The starting design is a 79-residue helical minibinder set against the ribosomal silencing factor RsfS from Phycisphaerae. All structures and binding effects described here are computed, and none has been measured.

Target sequence: MTTTPDEFTTRSTPGSTPASAKGPDAARLVAVEAARLVSDLRCEDIVVFDVTGMSQVTNFIVIASGTSDRQIKSVGSEVADLGAQHGFDRYGSDRDAASTWCVVDLVEVMVHLFEPATRGHYDLEMMWGDAPQVKWRRA

Starting binder: GPEESAKKIENKLLEYLEKKGIPLSPEVKALLEKLIKKVKKALEIMSEVSSSKPLNFLKRSLVQFINKFISEVTEIHNQ

The binder docks through its second and third helices and the loop between them. On helix 2, K34 and K38 form salt bridges with target D130, I45 rests against target W101 and Y122, and E48 hydrogen-bonds to target H121. Loop residue S51 hydrogen-bonds to target D94. On helix 3, P54 meets target W101 and V103, F57 sits among target I61, M110, H112, L124 and W128, and R60 pairs with target D105.

All mutations are in the binder. Each candidate is made from, and compared with, the best design so far, called the parent sequence.

## Candidate 1

What happens when E4Q, I45L, S61G and N67D are combined?

Prediction: Binding is greatly reduced, and the complex cannot be modelled reliably. In the parent sequence, I45 touches target W101 and Y122 and S61 touches target W128, while E4 and N67 have no lasting contacts. Glycine removes a side chain and may loosen helix 3, but no single mutation can be blamed.

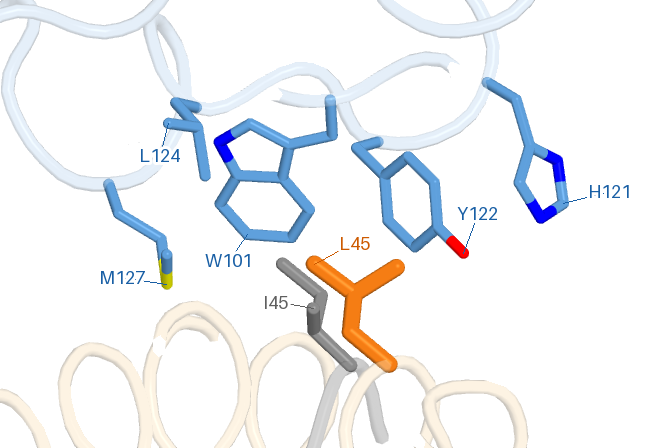
I45L beside target W101, Y122 and M127, with the old side chain gray, the new one orange and target residues blue. Throughout, dashed lines are the polar contacts of just the one model drawn; the text counts only contacts that most of the models share.

## Candidate 2

How does the binder respond to P54Y, F57N, Q64S and S71F?

Prediction: The calculation strongly disfavors the set and leaves its placement uncertain. Asparagine puts a small polar group where F57 fills a largely hydrophobic pocket, and tyrosine adds bulk where P54 meets target W101 and V103. Either could be responsible. Q64 only grazes the target, and S71 has no steady contact.

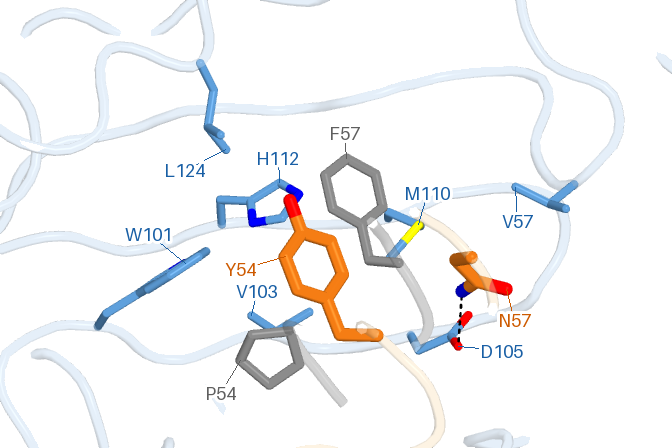
F57N and P54Y near target W101, V103, M110, H112 and L124.

## Candidate 3

What follows from S51G, Q64E, N67R and S71A?

Prediction: The candidate underperforms in silico, with no dependable docking arrangement. Glycine lacks the hydroxyl with which S51 can bond to target D94. That loss may matter, though the three mutations on the fringe of helix 3 could also contribute.

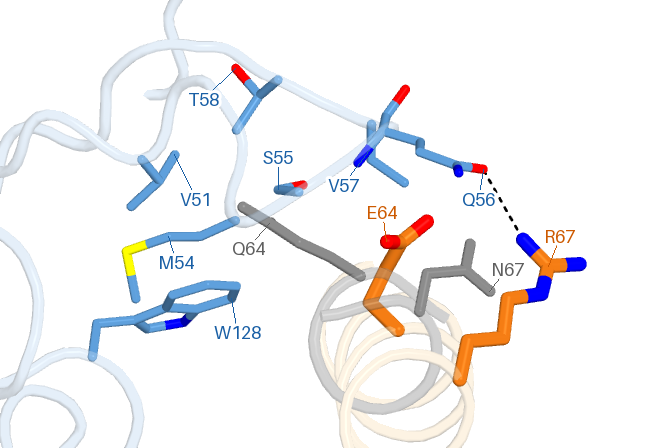
Q64E and N67R near target M54, S55, Q56 and W128.

## Candidate 4

What does N67Y do alone?

Prediction: It is inferior by the score, and the binder's position becomes uncertain. N67 makes no lasting contact with the target, so the contacts do not explain this result.

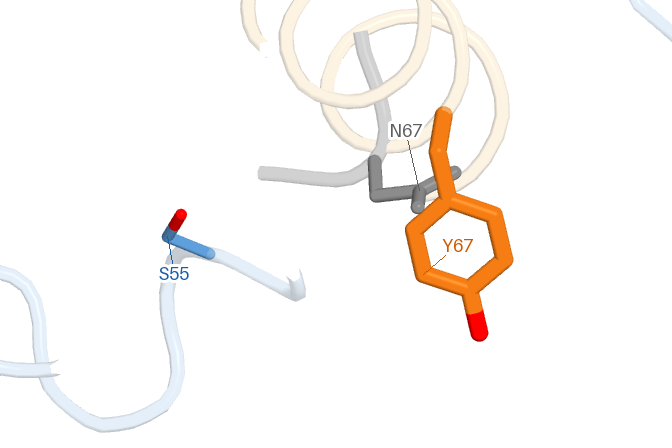
N67Y near target S55.

## Candidate 5

What is the effect of adding a hydroxyl through F57Y?

Prediction: The mutation is predicted to be very damaging and yields no reliable complex. F57 is surrounded by target I61, M110, H112, L124 and W128. This pocket probably lacks either the room or a hydrogen-bond partner for the added polar group.

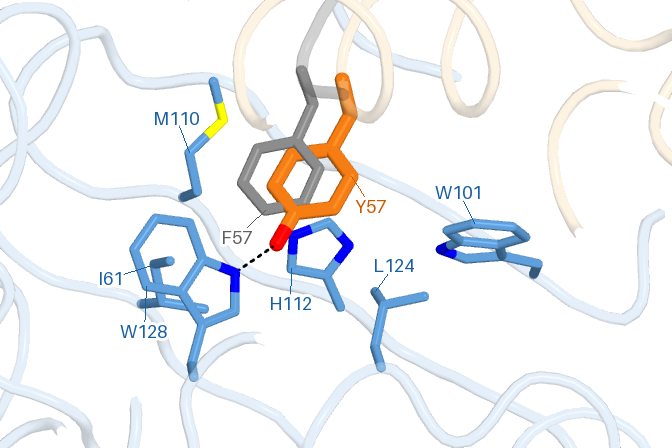
F57Y among target I61, M110, H112, L124 and W128.

## Candidate 6

How does L58M, on helix 3, fare?

Prediction: Predicted binding is improved. L58 only brushes target L124 and M127, whereas M58 settles against target W101 and M127, probably helped by its longer, flexible chain. Binder S50 and S51 also gain hydrogen bonds to target D96, although binder K41 loses its bond to the backbone of target Y122. L58M joins the parent sequence.

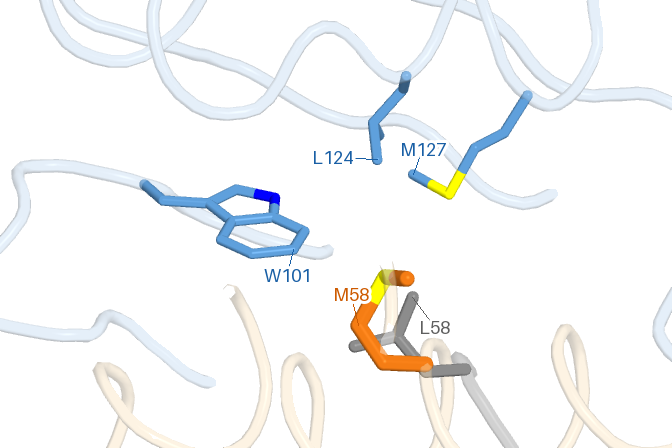
L58M beside target W101, L124 and M127.

## Candidate 7

What does P54R do at the start of helix 3?

Prediction: The calculation disfavors it. Arginine keeps proline's contacts with target W101 and V103 and adds hydrogen bonds to the backbone of target R95 and W101. However, binder V49, S50 and S51 lose interactions with target D96, suggesting that the long side chain disturbs the neighboring loop.

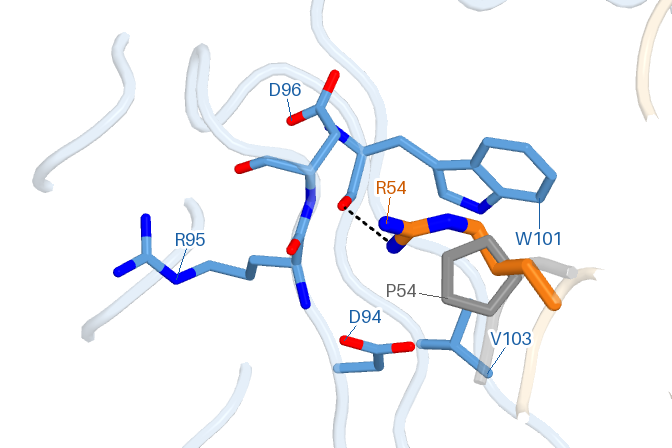
P54R beside target R95, D96, W101 and V103.

## Candidate 8

What comes of I45L, K53N, F57V and M58I together?

Prediction: The candidate underperforms badly in silico and cannot be placed with confidence. Valine is probably too small for the F57 pocket, and asparagine cannot keep the salt bridge from K53 to target D105. Positions 45 and 58 both adjoin target W101 and change too, so the causes remain entangled.

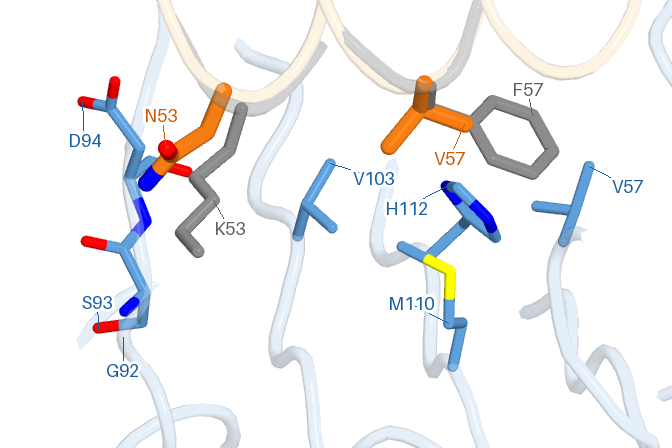
F57V and K53N near target D94, V103, M110 and H112, with the variant laid onto the earlier design's pose.

## Candidate 9

How does the charge-preserving mutation K38R perform?

Prediction: Computed binding is reduced. R38 keeps the salt bridge to target D130 and the hydrogen bond to the backbone of target M127, but loses lysine's close packing against M127. Several contacts with target D94 and D96 also disappear. The broader side chain may shift the binder slightly.

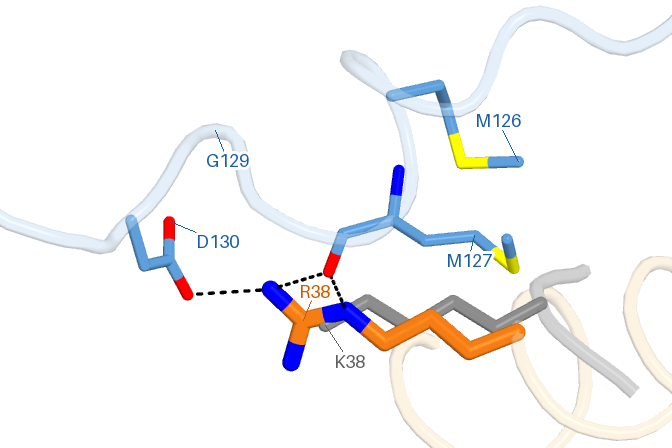
K38R beside target M126, M127 and D130.

## Candidate 10

What results from E48D, F57L, R60M and K68D?

Prediction: The set is far inferior by the score, with no trustworthy bound structure. Leucine removes the aromatic ring from the F57 pocket, while methionine cannot make the side-chain hydrogen bond available to R60 at target V57. Position 48 shortens beside target H121, and position 68 reverses charge near target M54. Their separate effects are unknown.

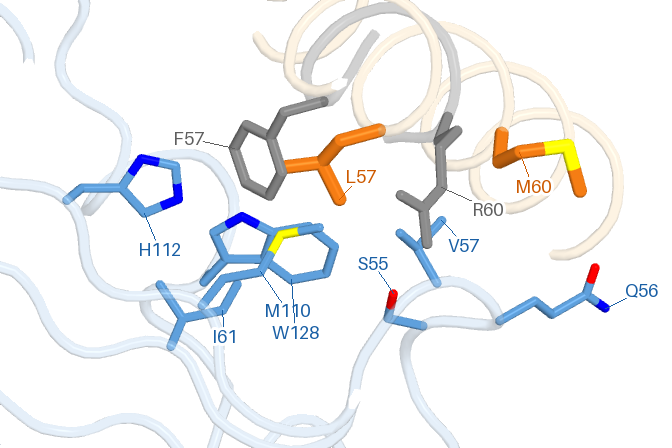
F57L and R60M near target V57, I61, M110, H112 and W128.

## Candidate 11

What does Q64D do on helix 3?

Prediction: The calculation strongly favors it. Q64 hydrogen-bonds to the backbone of target M54 and Q56. D64 keeps the Q56 bond, trades the M54 bond for one to target S55, and nestles against target W128. Binder R60 also regains its salt bridge with target D105. A short carboxylate seems well matched to this loop's hydrogen-bond donors, and Q64D is carried forward.

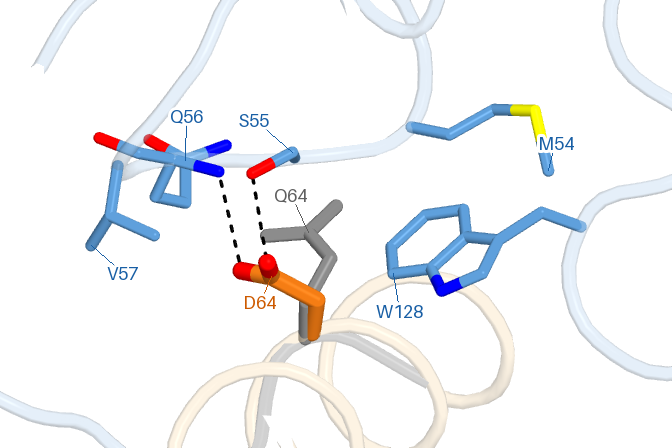
Q64D beside target M54, S55, Q56 and W128, with the old binder laid onto the new pose.

## Candidate 12

How do E48M, V49N, S52G and F65M fare as a group?

Prediction: Modelled binding falls steeply, and the docking is unresolved. The mutations remove side chains that hydrogen-bond to target H121 (E48) and D94 (S52). They also put a polar group beside target W101 and Y122 (V49) and take away the ring lying against target M127 and W128 (F65). Any of these could contribute.

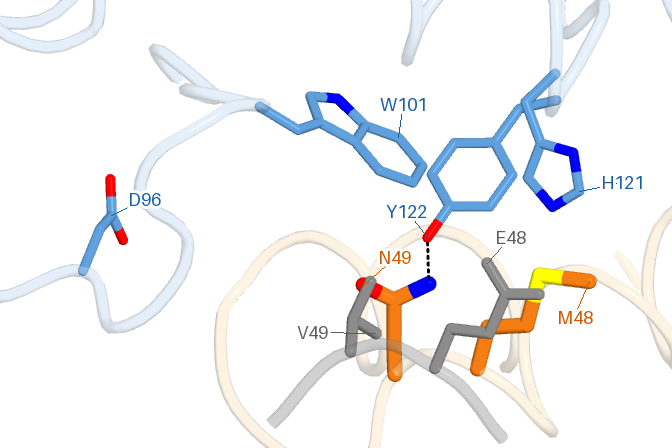
V49N and E48M near target D96, W101, H121 and Y122.

## Candidate 13

What happens with S50D in the binder's loop?

Prediction: It is predicted to be highly damaging. The backbone of S50 hydrogen-bonds to target D96, whereas D50 holds no steady contact. Repulsion between the two aspartates is a likely reason.

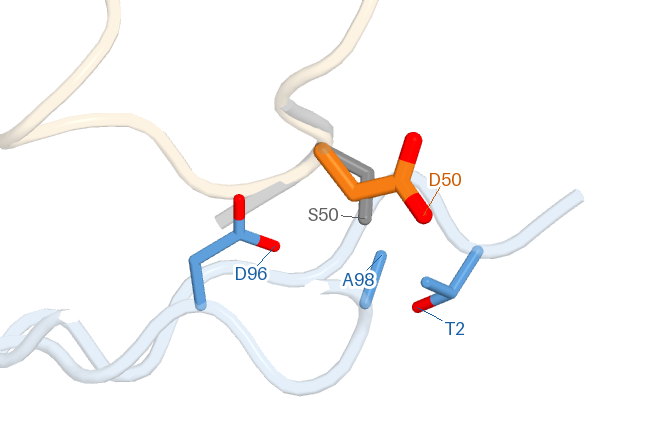
S50D near target D96 and A98.

## Candidate 14

What if S50D is accompanied by V49K, I66H and N67S?

Prediction: The combination is strongly disfavored by the calculation, and its placement is unreliable. S50D alone may account for this. Lysine also brings a charge to where V49 touches target W101 and Y122, while I66 and N67 have little or no contact to lose.

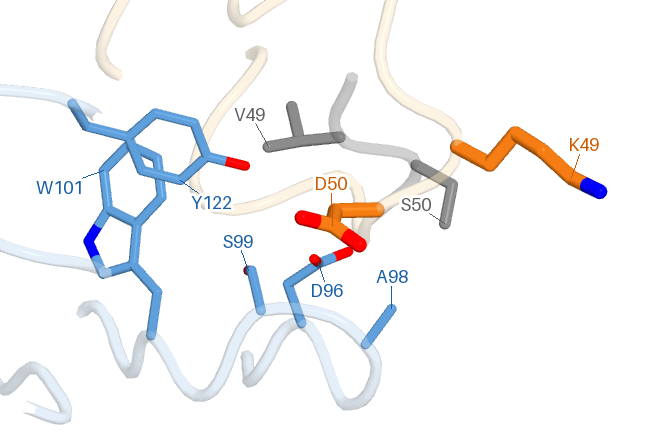
V49K and S50D near target D96, W101 and Y122, with the variant laid onto the earlier design's pose.

## Candidate 15

What is the effect of K38R, E48D, I66Y and I70F?

Prediction: The candidate underperforms in silico. R38 retains lysine's contacts this time, while the shorter D48 loses the hydrogen bond to target H121 and touches target Y122 instead. Neither new aromatic residue engages the target. K38R is disfavored alone in candidate 9, but its share here is unknown.

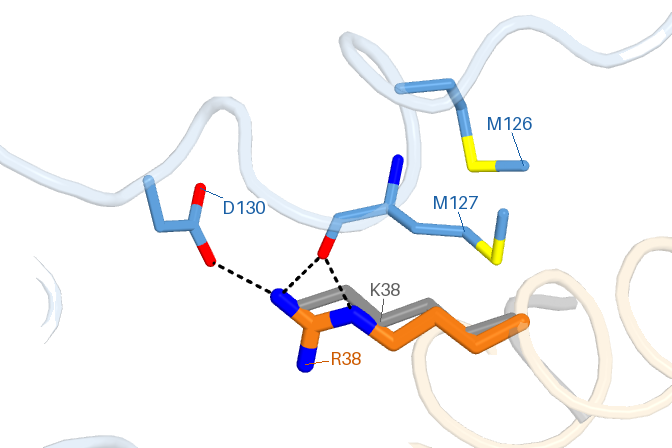
K38R beside target M126, M127 and D130.

## Candidate 16

How does P54R behave now that the parent sequence carries D64?

Prediction: Predicted binding is sharply reduced. R54 touches target R95, D96 and W101 but gives up proline's contact with target V103. Binder V49 and F57 also lose contact with target Y122 and W128, respectively. As before, arginine appears to unsettle its neighbors.

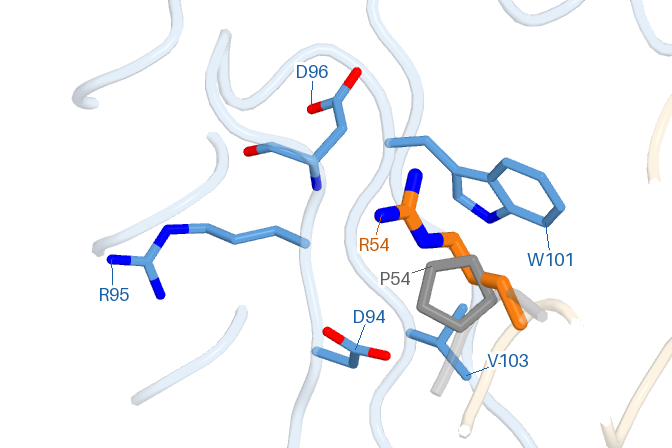
P54R beside target R95, D96, W101 and V103.

## Candidate 17

What do I45V, K53L, K68N and I70Q do together?

Prediction: The set is superior by the score. V45 keeps the contacts with target W101 and Y122. L53 gives up bonds to target D94 and D105 but stays against target G92 and V103, a plausible fit for a nonpolar side chain. Where K68 only skims target G53, N68 hydrogen-bonds to the backbone of target M54. Position 70 still has no steady contact, and binder S61 gains a hydrogen bond to target W128. The credit cannot be divided, and all four mutations enter the parent sequence.

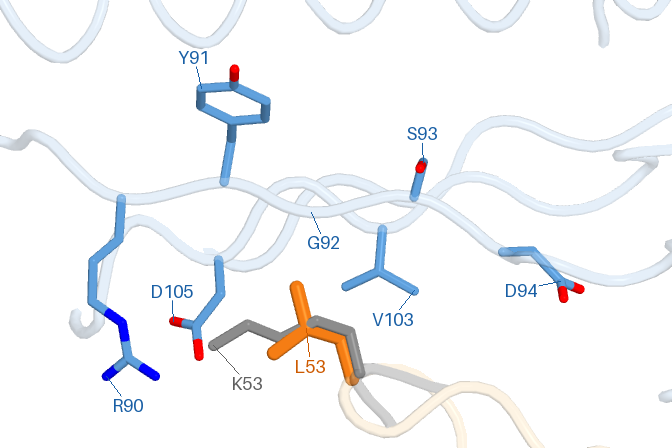
K53L near target G92, D94, V103 and D105.

## Candidate 18

What follows from lengthening position 45 with V45M?

Prediction: Methionine is far inferior by the score. V45 touches target W101 and Y122, while M45 keeps Y122 but exchanges W101 for target M127. Binder E48 also loses contact with target Y122. This spot seems to suit a compact, branched side chain such as valine or isoleucine.

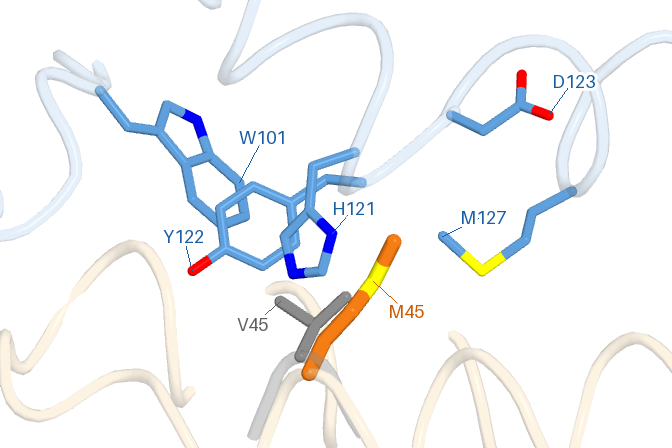
V45M beside target W101, Y122 and M127.

## Candidate 19

How does E48L, at the end of helix 2, fare?

Prediction: Predicted binding is essentially unchanged. Leucine loses the hydrogen bond to target H121 and only grazes that residue and its neighbors. Binder E44 bonds to H121 instead, which may compensate. The parent sequence keeps E48.

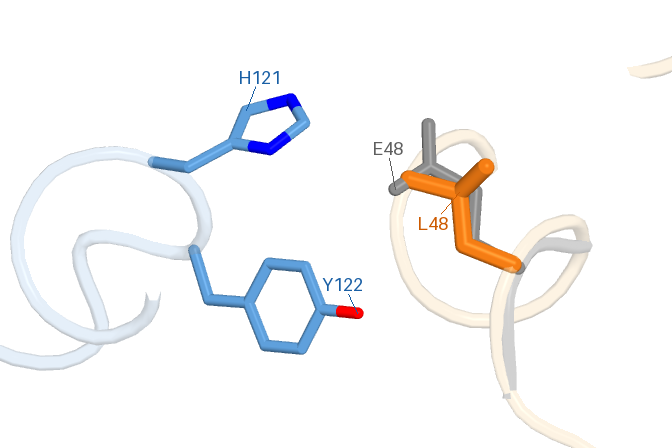
E48L beside target H121 and Y122.

## The resulting design

The best design is candidate 17, which carries I45V, K53L, L58M, Q64D, K68N and I70Q. It far outperforms the starting design in silico, and its interface is modelled with confidence.

Final binder: GPEESAKKIENKLLEYLEKKGIPLSPEVKALLEKLIKKVKKALEVMSEVSSSLPLNFMKRSLVDFINNFQSEVTEIHNQ

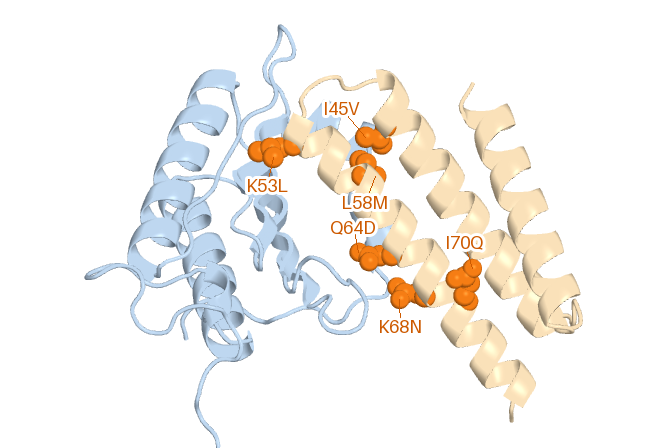
The whole final complex, with the target pale blue, the binder pale orange and side chains that differ from the start as orange spheres.

## What this target wants

The predictions favor a hydrophobic center with carefully sized side chains. Binder F57 fills the pocket of target I61, M110, H112 and L124, and even tyrosine is strongly disfavored there. Around target W101, the calculation favors compact residues at binder positions 45 and 54 and methionine at 58. Binder V49 and F65 extend this nonpolar surface, though neither is tested alone.

At the edges, the predictions favor aspartate at binder position 64 to bond with target S55 and Q56, and lysine over arginine at 38, facing target M127 and D130. Binder L53 and N68 fit well but are supported only as part of a group, while position 48 tolerates either glutamate or leucine.

The calculation advises against an acidic residue at binder position 50 beside target D96, arginine at 54, methionine at 45 and tyrosine at 57 or 67.